Q: How does an antibody grip a surface where oily leucines and aromatic rings lie among threonines, lysines and a glutamine? That is the problem posed by this site on a LytR/AlgR family response regulator transcription factor from Tellurirhabdus bombi.

The target sequence is: MKKDILVYLTGEGNYTWLHYLDGNKHLTAQTLKFLQTLLPNYIRIHKSILVNPACIRMIRAFPDSLSGAVVLHDGTELPVSRRRWASMRGQLMRTHYSMKPAYS

The starting antibody Fv is: VH: QVQLVESGGGVVQPGRSLRLSCAASGFTLNSYHMHWVRQTTGKGLEWVAIIVKGSSSTYYADSVKGRLTISRDNSKNTLYLQMNSLRVEDTALYYCARLLVDDYGLPVGLDIWGQGTMVTVSS VL: DIQMTQSPSTLSASVGDRVTITCRASQSIGDFLAWYQQKPGKAPNLLIYKASNLESGVPSRFSGSGSGTEFTLTISSLQPDDFATYYCQQNADFLTFGQGTRVEIK

The two are predicted to dock like this:
Amino acid sequence: MKKDILVYLTGEGNYTWLHYLDGNKHLTAQTLKFLQTLLPNYIRIHKSILVNPACIRMIRAFPDSLSGAVVLHDGTELPVSRRRWASMRGQLMRTHYSMKPAYS
Amino acid sequence: QVQLVESGGGVVQPGRSLRLSCAASGFTLNSYHMHWVRQTTGKGLEWVAIIVKGSSSTYYADSVKGRLTISRDNSKNTLYLQMNSLRVEDTALYYCARLLVDDYGLPVGLDIWGQGTMVTVSS
Amino acid sequence: DIQMTQSPSTLSASVGDRVTITCRASQSIGDFLAWYQQKPGKAPNLLIYKASNLESGVPSRFSGSGSGTEFTLTISSLQPDDFATYYCQQNADFLTFGQGTRVEIK
Repeated sequence: MKKDILVYLTGEGNYTWLHYLDGNKHLTAQTLKFLQTLLPNYIRIHKSILVNPACIRMIRAFPDSLSGAVVLHDGTELPVSRRRWASMRGQLMRTHYSMKPAYS
Repeated sequence: QVQLVESGGGVVQPGRSLRLSCAASGFTLNSYHMHWVRQTTGKGLEWVAIIVKGSSSTYYADSVKGRLTISRDNSKNTLYLQMNSLRVEDTALYYCARLLVDDYGLPVGLDIWGQGTMVTVSS
Repeated sequence: DIQMTQSPSTLSASVGDRVTITCRASQSIGDFLAWYQQKPGKAPNLLIYKASNLESGVPSRFSGSGSGTEFTLTISSLQPDDFATYYCQQNADFLTFGQGTRVEIK
């Protein structure tokens, strides 16, 4: 019954990797688009990346390239696509992020 | 003990509205993704809508988007389908259904269904 | 859209027969396939999820197999209670149902 915290999802074609806080990964044949509909609080930061906002430590902006990244508590950096950065940076930058990983 | 019971079906003219209800017992609706699915003799089973567990987030099949609205009243443990601008092709037996998930929380099928409520749209 | 095609549409068999129903997906769905049984005047019942896992309370004469695009439901020895319509359903990308297979007892 104990399930570790789902941190982010990465899509490749019709398959999706689920990435957990303990470092475990799980591959599913379900699409990132479908799984996103079941995770309304998660943030689609890239065409292939959906992130649990409770697991974000900070946002890093790259003004020269008009882009940014999400930095997770373990130091992992996930790119925000240029198109999504343009539309989402205000939301991402004003969100208050915990200094500790979220627990469900 | 786990049960879903639909009600509110009837015969209506095109362009009219109807609201379906789905009362749940034996479990908390808000803890599960809930769906409406409809059935006709010509098209068989067709998914209609989902409301996401623990939220007000909803998604719809293209054939009903903008006309049908799924909602949930947690205090009554009841799911609703508001049906507006009804068309003849909306004639069907409407079921509410509960989504089964696996150990990863991934959807695998619909494990609890109601008995259905019939909607007939006839000019 | 992932389309699901069942065959046959109708099947006549005697009690005791081995019955096989097939379901084909228009693209790979891994093992994200469910089978439902529906008796006249009743709601569908989940029989099998994830291609091969029997739902609780389902008799062991039912089995499912397949992955990717091709799937089968097998009833090893048909019983009078198995007279019903069977549907497959993918849940890899939202939900799509096959058109159904009606099993008639001779």

A: It has to cover the nonpolar groups while leaving the polar ones either water or a hydrogen-bond partner. All structures and binding effects here are computed rather than measured, reflecting how a predicted interface is judged. HC and LC mark the antibody's heavy and light chains, and numbering runs sequentially along each chain.

Q: HC Y104, in CDR-H3, rests against target Y20 and H26. In the model, does HC Y104A tighten or loosen the complex?

A: It loosens the modelled complex greatly, and the candidate has no reliable pose. Alanine probably leaves too little side chain to cover those two rings. The starting sequence remains the working design.

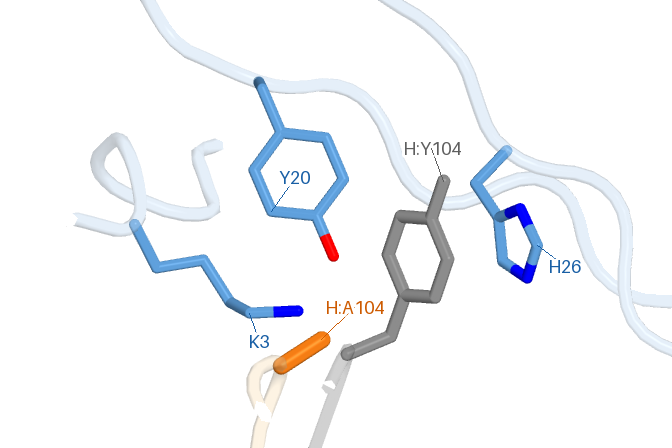
HC Y104A is laid onto the earlier pose, with the old side chain gray, the new one orange, and target K3, Y20 and H26 blue. These views use one predicted model apiece and draw its polar contacts as dashes; only those that persist from model to model count as bonds in the text.

Q: True or false: HC Y104F, at that same contact with target Y20 and H26, would cost some binding.

A: False; predicted binding is about the same. Phenylalanine keeps the contact with target H26, though not Y20, suggesting that the ring matters more than the hydroxyl. The working design keeps tyrosine.

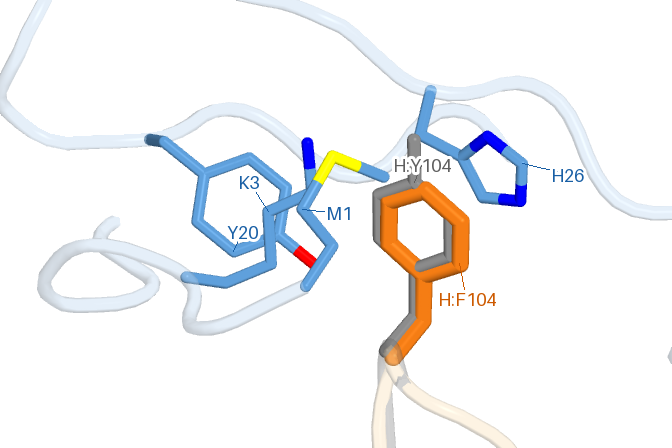
HC Y104F is shown with target M1, K3, Y20 and H26.

Q: LC D93, in CDR-L3, touches and hydrogen-bonds to target T31. Is LC D93Y enhancing, neutral or detrimental for affinity?

A: Detrimental, by prediction. Tyrosine lies against target F34 instead. HC L106 gains target L18, but LC A92 loses its backbone bond to target T31 and LC F94 leaves target K33. The loop seems to depend on its polar attachment, so aspartate stays.

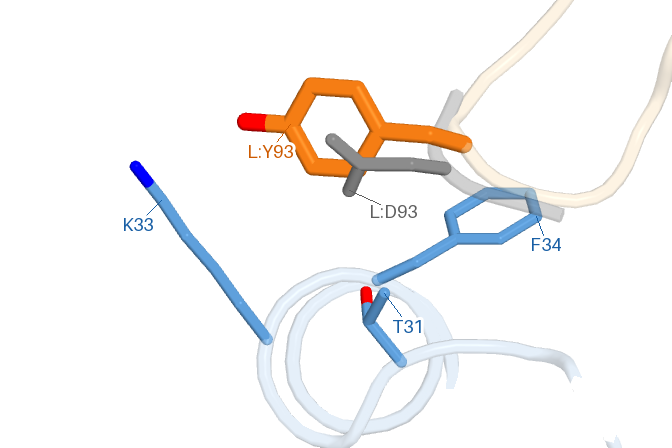
LC D93Y is shown with target T31, K33 and F34.

Q: HC Y59, in CDR-H2, touches target T37, while LC F94 covers target K33, F34 and T37. Consider HC Y59L with LC F94L. Do they raise, lower or preserve binding?

A: They roughly preserve it in the model. HC L59 still meets target T37, LC L94 holds only target F34, and HC L106 gains target Q30. Smaller nonpolar side chains appear tolerable here, but the pair is not carried forward.

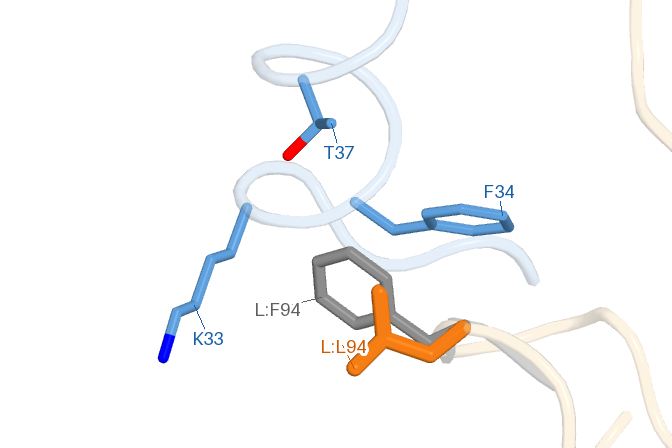
LC F94L is shown with target K33, F34 and T37.

Q: LC F32, in CDR-L1, lies over target T28, A29 and Q30. Statement: LC F32Y, together with HC Y59H beside target T37, would impair recognition. True?

A: Not true; recognition is predicted to improve, and both substitutions enter the working design. LC Y32 keeps the ring's contacts and adds a hydrogen bond to target T28, while HC H59 only grazes target T37. The new bond may help, but neither substitution can be credited separately.

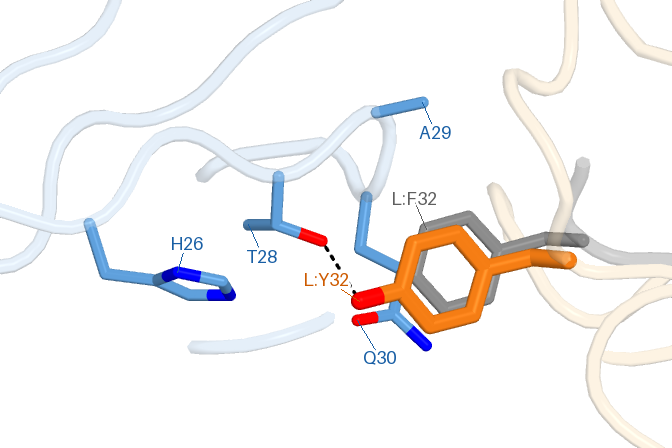
LC F32Y is shown with target H26, T28, A29 and Q30.

Q: HC L106, in CDR-H3, now sits against target L18, T28 and L35. Does HC L106P tighten or loosen the complex?

A: It loosens the computed complex severely, leaving no trustworthy pose. Proline has less reach than leucine and restricts the backbone, and either could spoil the fit to this largely nonpolar patch.

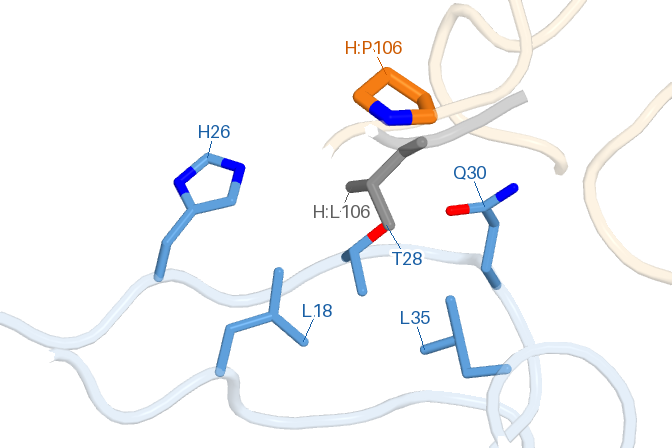
HC L106P is shown with target L18, H26, T28, Q30 and L35.

Q: HC Y104 now touches target K3, Y20 and H26. LC A92 touches target Q30 and shares a backbone hydrogen bond with target T31. True or false: HC Y104K with LC A92W would cost binding.

A: True, the predicted loss is large, and the candidate cannot be placed with confidence. Lysine brings positive charge near a target lysine, and tryptophan may crowd a close backbone contact. Either or both could be responsible.

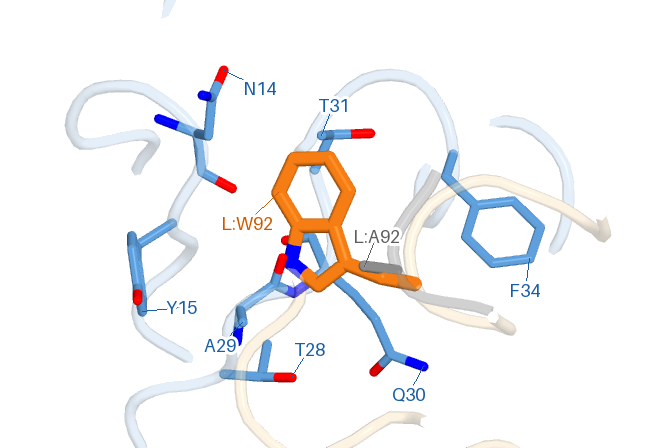
LC A92W is laid onto the earlier pose beside target N14, Y15, T28, A29, Q30, T31 and F34.

Q: HC D103, in CDR-H3, makes a backbone-to-backbone hydrogen bond with target K2. How would you classify HC D103Y: enhancing, neutral or detrimental?

A: Enhancing, in the prediction, and it joins the working design. Tyrosine keeps that bond and settles against target M1 and K2, while HC Y104 also gains target K2. The ring plausibly gives the start of the target chain a broader surface to rest on.

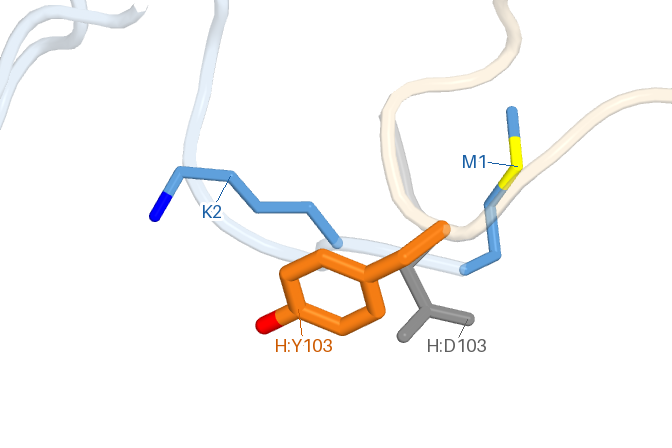
HC D103Y is shown with target M1 and K2.

Q: Consider HC L106F, replacing the leucine against target L18, T28 and L35. Does it raise, lower or preserve binding?

A: It lowers predicted binding sharply. Phenylalanine retains only target L35, and although HC V52 gains target T37, HC Y103 loses its hold on target M1 and K2. The bulkier ring probably displaces the loop, so leucine stays.

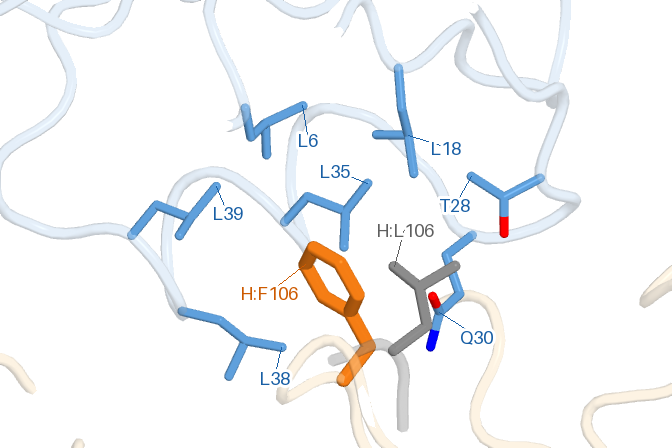
HC L106F is shown with target L6, L18, T28, Q30, L35, L38 and L39.

Q: LC Y32 hydrogen-bonds to target T28 and covers target T28, A29 and Q30. Statement: LC Y32K would impair recognition. True?

A: Not true; modelled recognition improves, and the working design takes lysine. It gives up target T28 but keeps A29 and Q30. LC N91 gains another hydrogen bond to target Q30, while LC A92 stops touching that residue. A slender, flexible side chain may let the glutamine find a better polar arrangement.

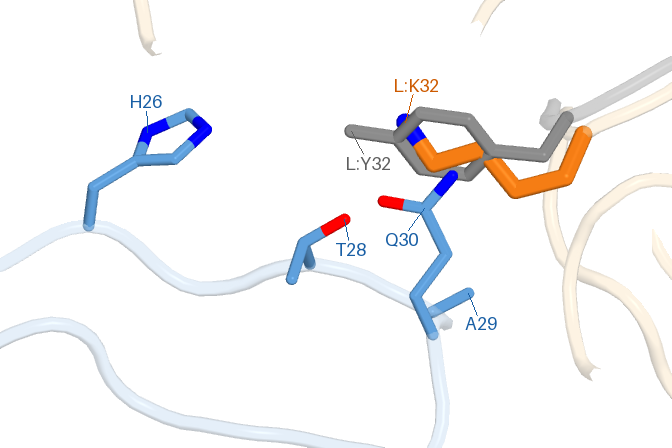
LC Y32K is shown with target H26, T28, A29 and Q30.

Q: HC Y104 contacts target K2, Y20 and H26, and LC G30, in CDR-L1, brushes target Y15 and A29. Does HC Y104Q with LC G30A tighten or loosen the complex?

A: The pair loosens the modelled complex. Glutamine hydrogen-bonds to target Y20 and H26 and rests on the latter, while alanine remains as marginal as glycine. HC Y103 loses its bond and packing with target K2. The new bonds may be a poor substitute for a ring, though alanine's share is unresolved.

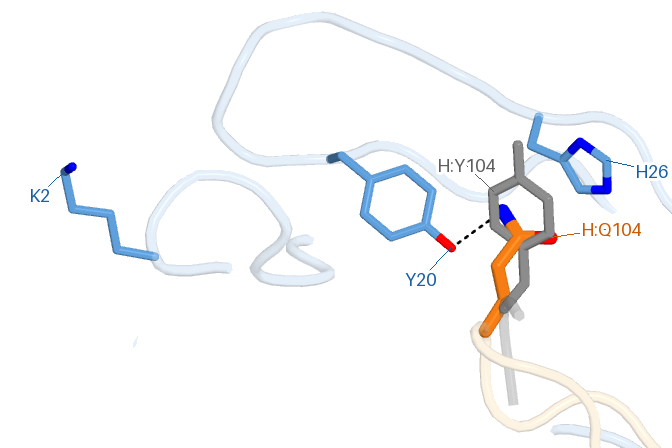
HC Y104Q is shown with target K2, Y20 and H26.

Q: True or false: HC Y104I alone, replacing that tyrosine against target K2, Y20 and H26, would cost binding.

A: True, predicted binding falls. Isoleucine touches only target H26, and HC Y103 disengages from target M1 and K2. Since phenylalanine is tolerated in the starting design, a flat aromatic shape seems to matter beyond simple greasiness.

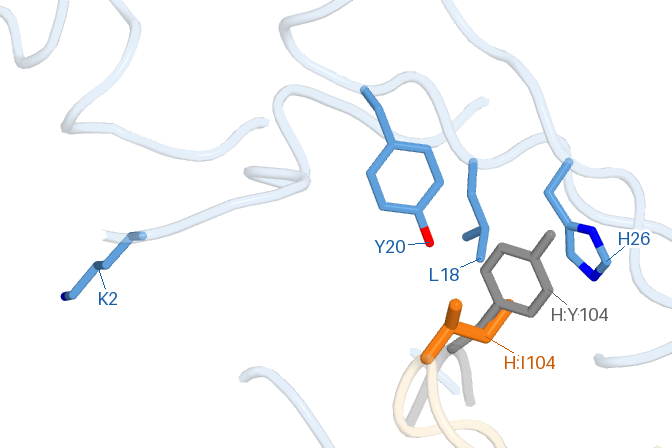
HC Y104I is shown with target K2, L18, Y20 and H26.

Q: HC P107, in CDR-H3, lies against target F34 and L38, and its backbone bonds to target Q30. LC N91, in CDR-L3, also hydrogen-bonds to that glutamine. Is HC P107N with LC N91S enhancing, neutral or detrimental?

A: Strongly detrimental in the prediction, with no dependable pose to inspect. Changing both partners of target Q30 may disrupt its bonding, and asparagine is a poor chemical match for the nonpolar helix face. The two effects cannot be separated.

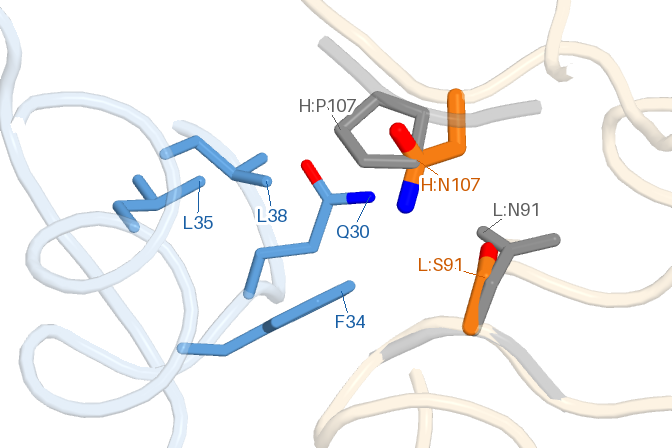
HC P107N and LC N91S are laid onto the earlier pose beside target Q30, F34, L35 and L38.

Q: Consider HC L106F now that the working design has LC K32. The leucine still meets target L18, T28 and L35. Is binding raised, lowered or preserved?

A: Lowered, the model predicts. Phenylalanine reaches target L18 and L35 but not T28, and HC V52 gains target T37. Both HC Y103 and HC Y104 lose target K2, again suggesting that extra bulk here shifts the neighbouring residues.

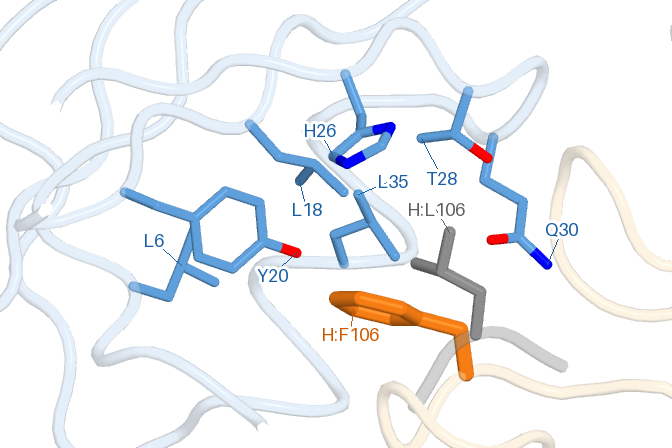
HC L106F is shown with target L6, L18, Y20, H26, T28, Q30 and L35.

Q: LC K32 lies along target A29 and Q30. Statement: LC K32W would impair recognition. True?

A: True, predicted recognition is badly impaired. Tryptophan keeps those contacts and hydrogen-bonds to target T28, and LC A92 regains target Q30. However, LC N91 loses its added bond to target Q30, and HC L106 loses target L18. The large ring probably disturbs its surroundings more than its own bond can repay.

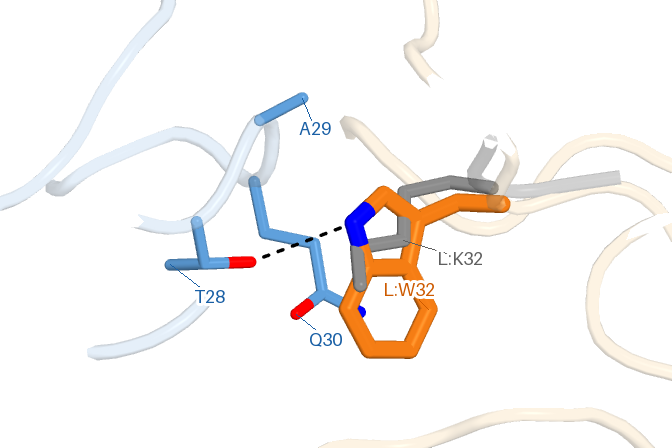
LC K32W is shown with target T28, A29 and Q30.

Q: HC P107 bonds to target Q30 and touches target F34 and L38, while LC A92 pairs with the backbone of target T31. Does HC P107M with LC A92S tighten or loosen the complex?

A: The computed complex becomes much looser. Serine keeps its backbone pairing and adds a bond to the backbone of target A29. Methionine keeps the nonpolar contacts but loses the bond to target Q30, and LC N91 loses one too. HC Y104 also leaves target K2, and HC L106 leaves target L35. Proline may set the loop's shape, although this pair does not isolate it.

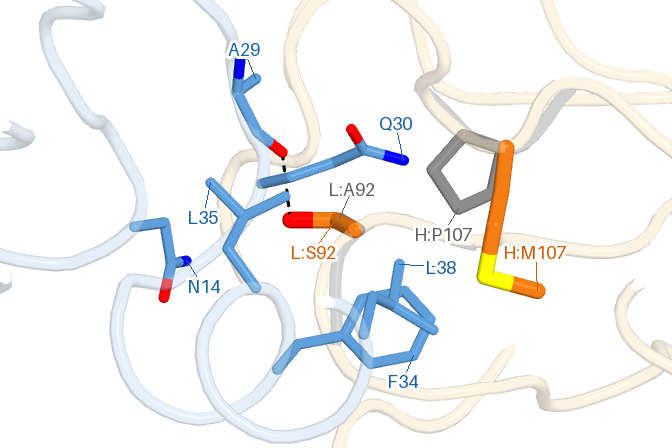
HC P107M and LC A92S are shown with target N14, A29, Q30, F34, L35 and L38.

Q: LC D93 still touches and hydrogen-bonds to target T31. True or false: LC D93G would cost binding.

A: True, binding is expected to drop. Glycine gives up target T31 and only skims target F34. HC Y103 gains target K3 but loses its bond to target K2, HC Y104 loses target K2, and HC P107 loses its bond to target Q30. As with tyrosine here, removing aspartate's bond seems to unsettle other contacts.

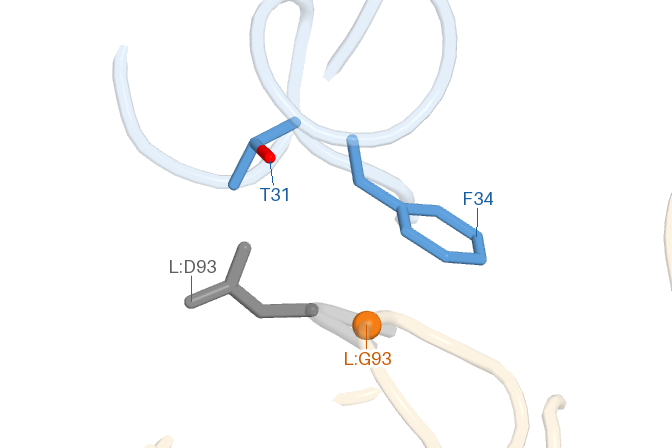
LC D93G is shown with target T31 and F34.

Q: Which design comes out best overall?

A: The working design carrying HC Y59H, HC D103Y and LC F32K, the last reached by way of tyrosine. Its modelled interface is confident, and it is predicted to bind far better than the start.

Its sequence is: VH: QVQLVESGGGVVQPGRSLRLSCAASGFTLNSYHMHWVRQTTGKGLEWVAIIVKGSSSTHYADSVKGRLTISRDNSKNTLYLQMNSLRVEDTALYYCARLLVDYYGLPVGLDIWGQGTMVTVSS VL: DIQMTQSPSTLSASVGDRVTITCRASQSIGDKLAWYQQKPGKAPNLLIYKASNLESGVPSRFSGSGSGTEFTLTISSLQPDDFATYYCQQNADFLTFGQGTRVEIK

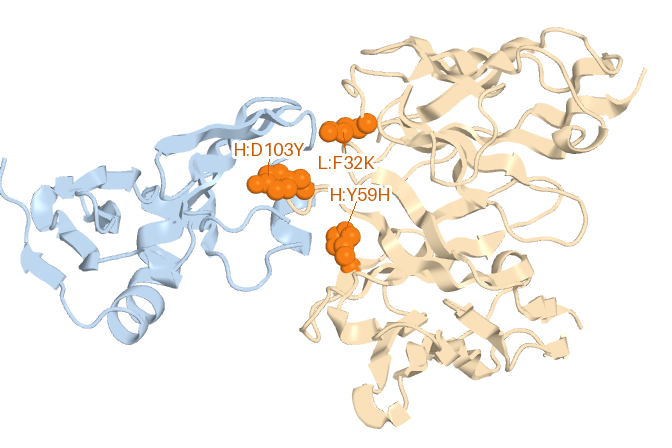
The whole final complex is shown with the target pale blue, the binder pale orange, and side chains that differ from the start as orange spheres.

Q: So what does this target want from a binder?

A: The predictions favor a closely fitted CDR-H3: tyrosine at HC 103 against target M1 and K2, an aromatic ring at HC 104 by target Y20 and H26, and leucine at HC 106 against target L18, T28 and L35. They also favor keeping proline at HC 107 by target Q30, F34 and L38, though that evidence comes from paired substitutions.

On the polar side, they favor lysine at LC 32 and aspartate at LC 93, with LC N91 and LC A92 maintaining hydrogen bonds to target Q30 and T31. HC 59 and LC 94 appear more forgiving. HC H33, V52 and S57 cover target L38 and P40, and LC Q27 and S28 bond to target N14, but their preferences are untested.

The predictions argue against a nonaromatic residue at HC 104, proline or phenylalanine at HC 106, tryptophan at LC 32, and gaining a local hydrogen bond at the expense of the contacts around target K2, Q30 and T31.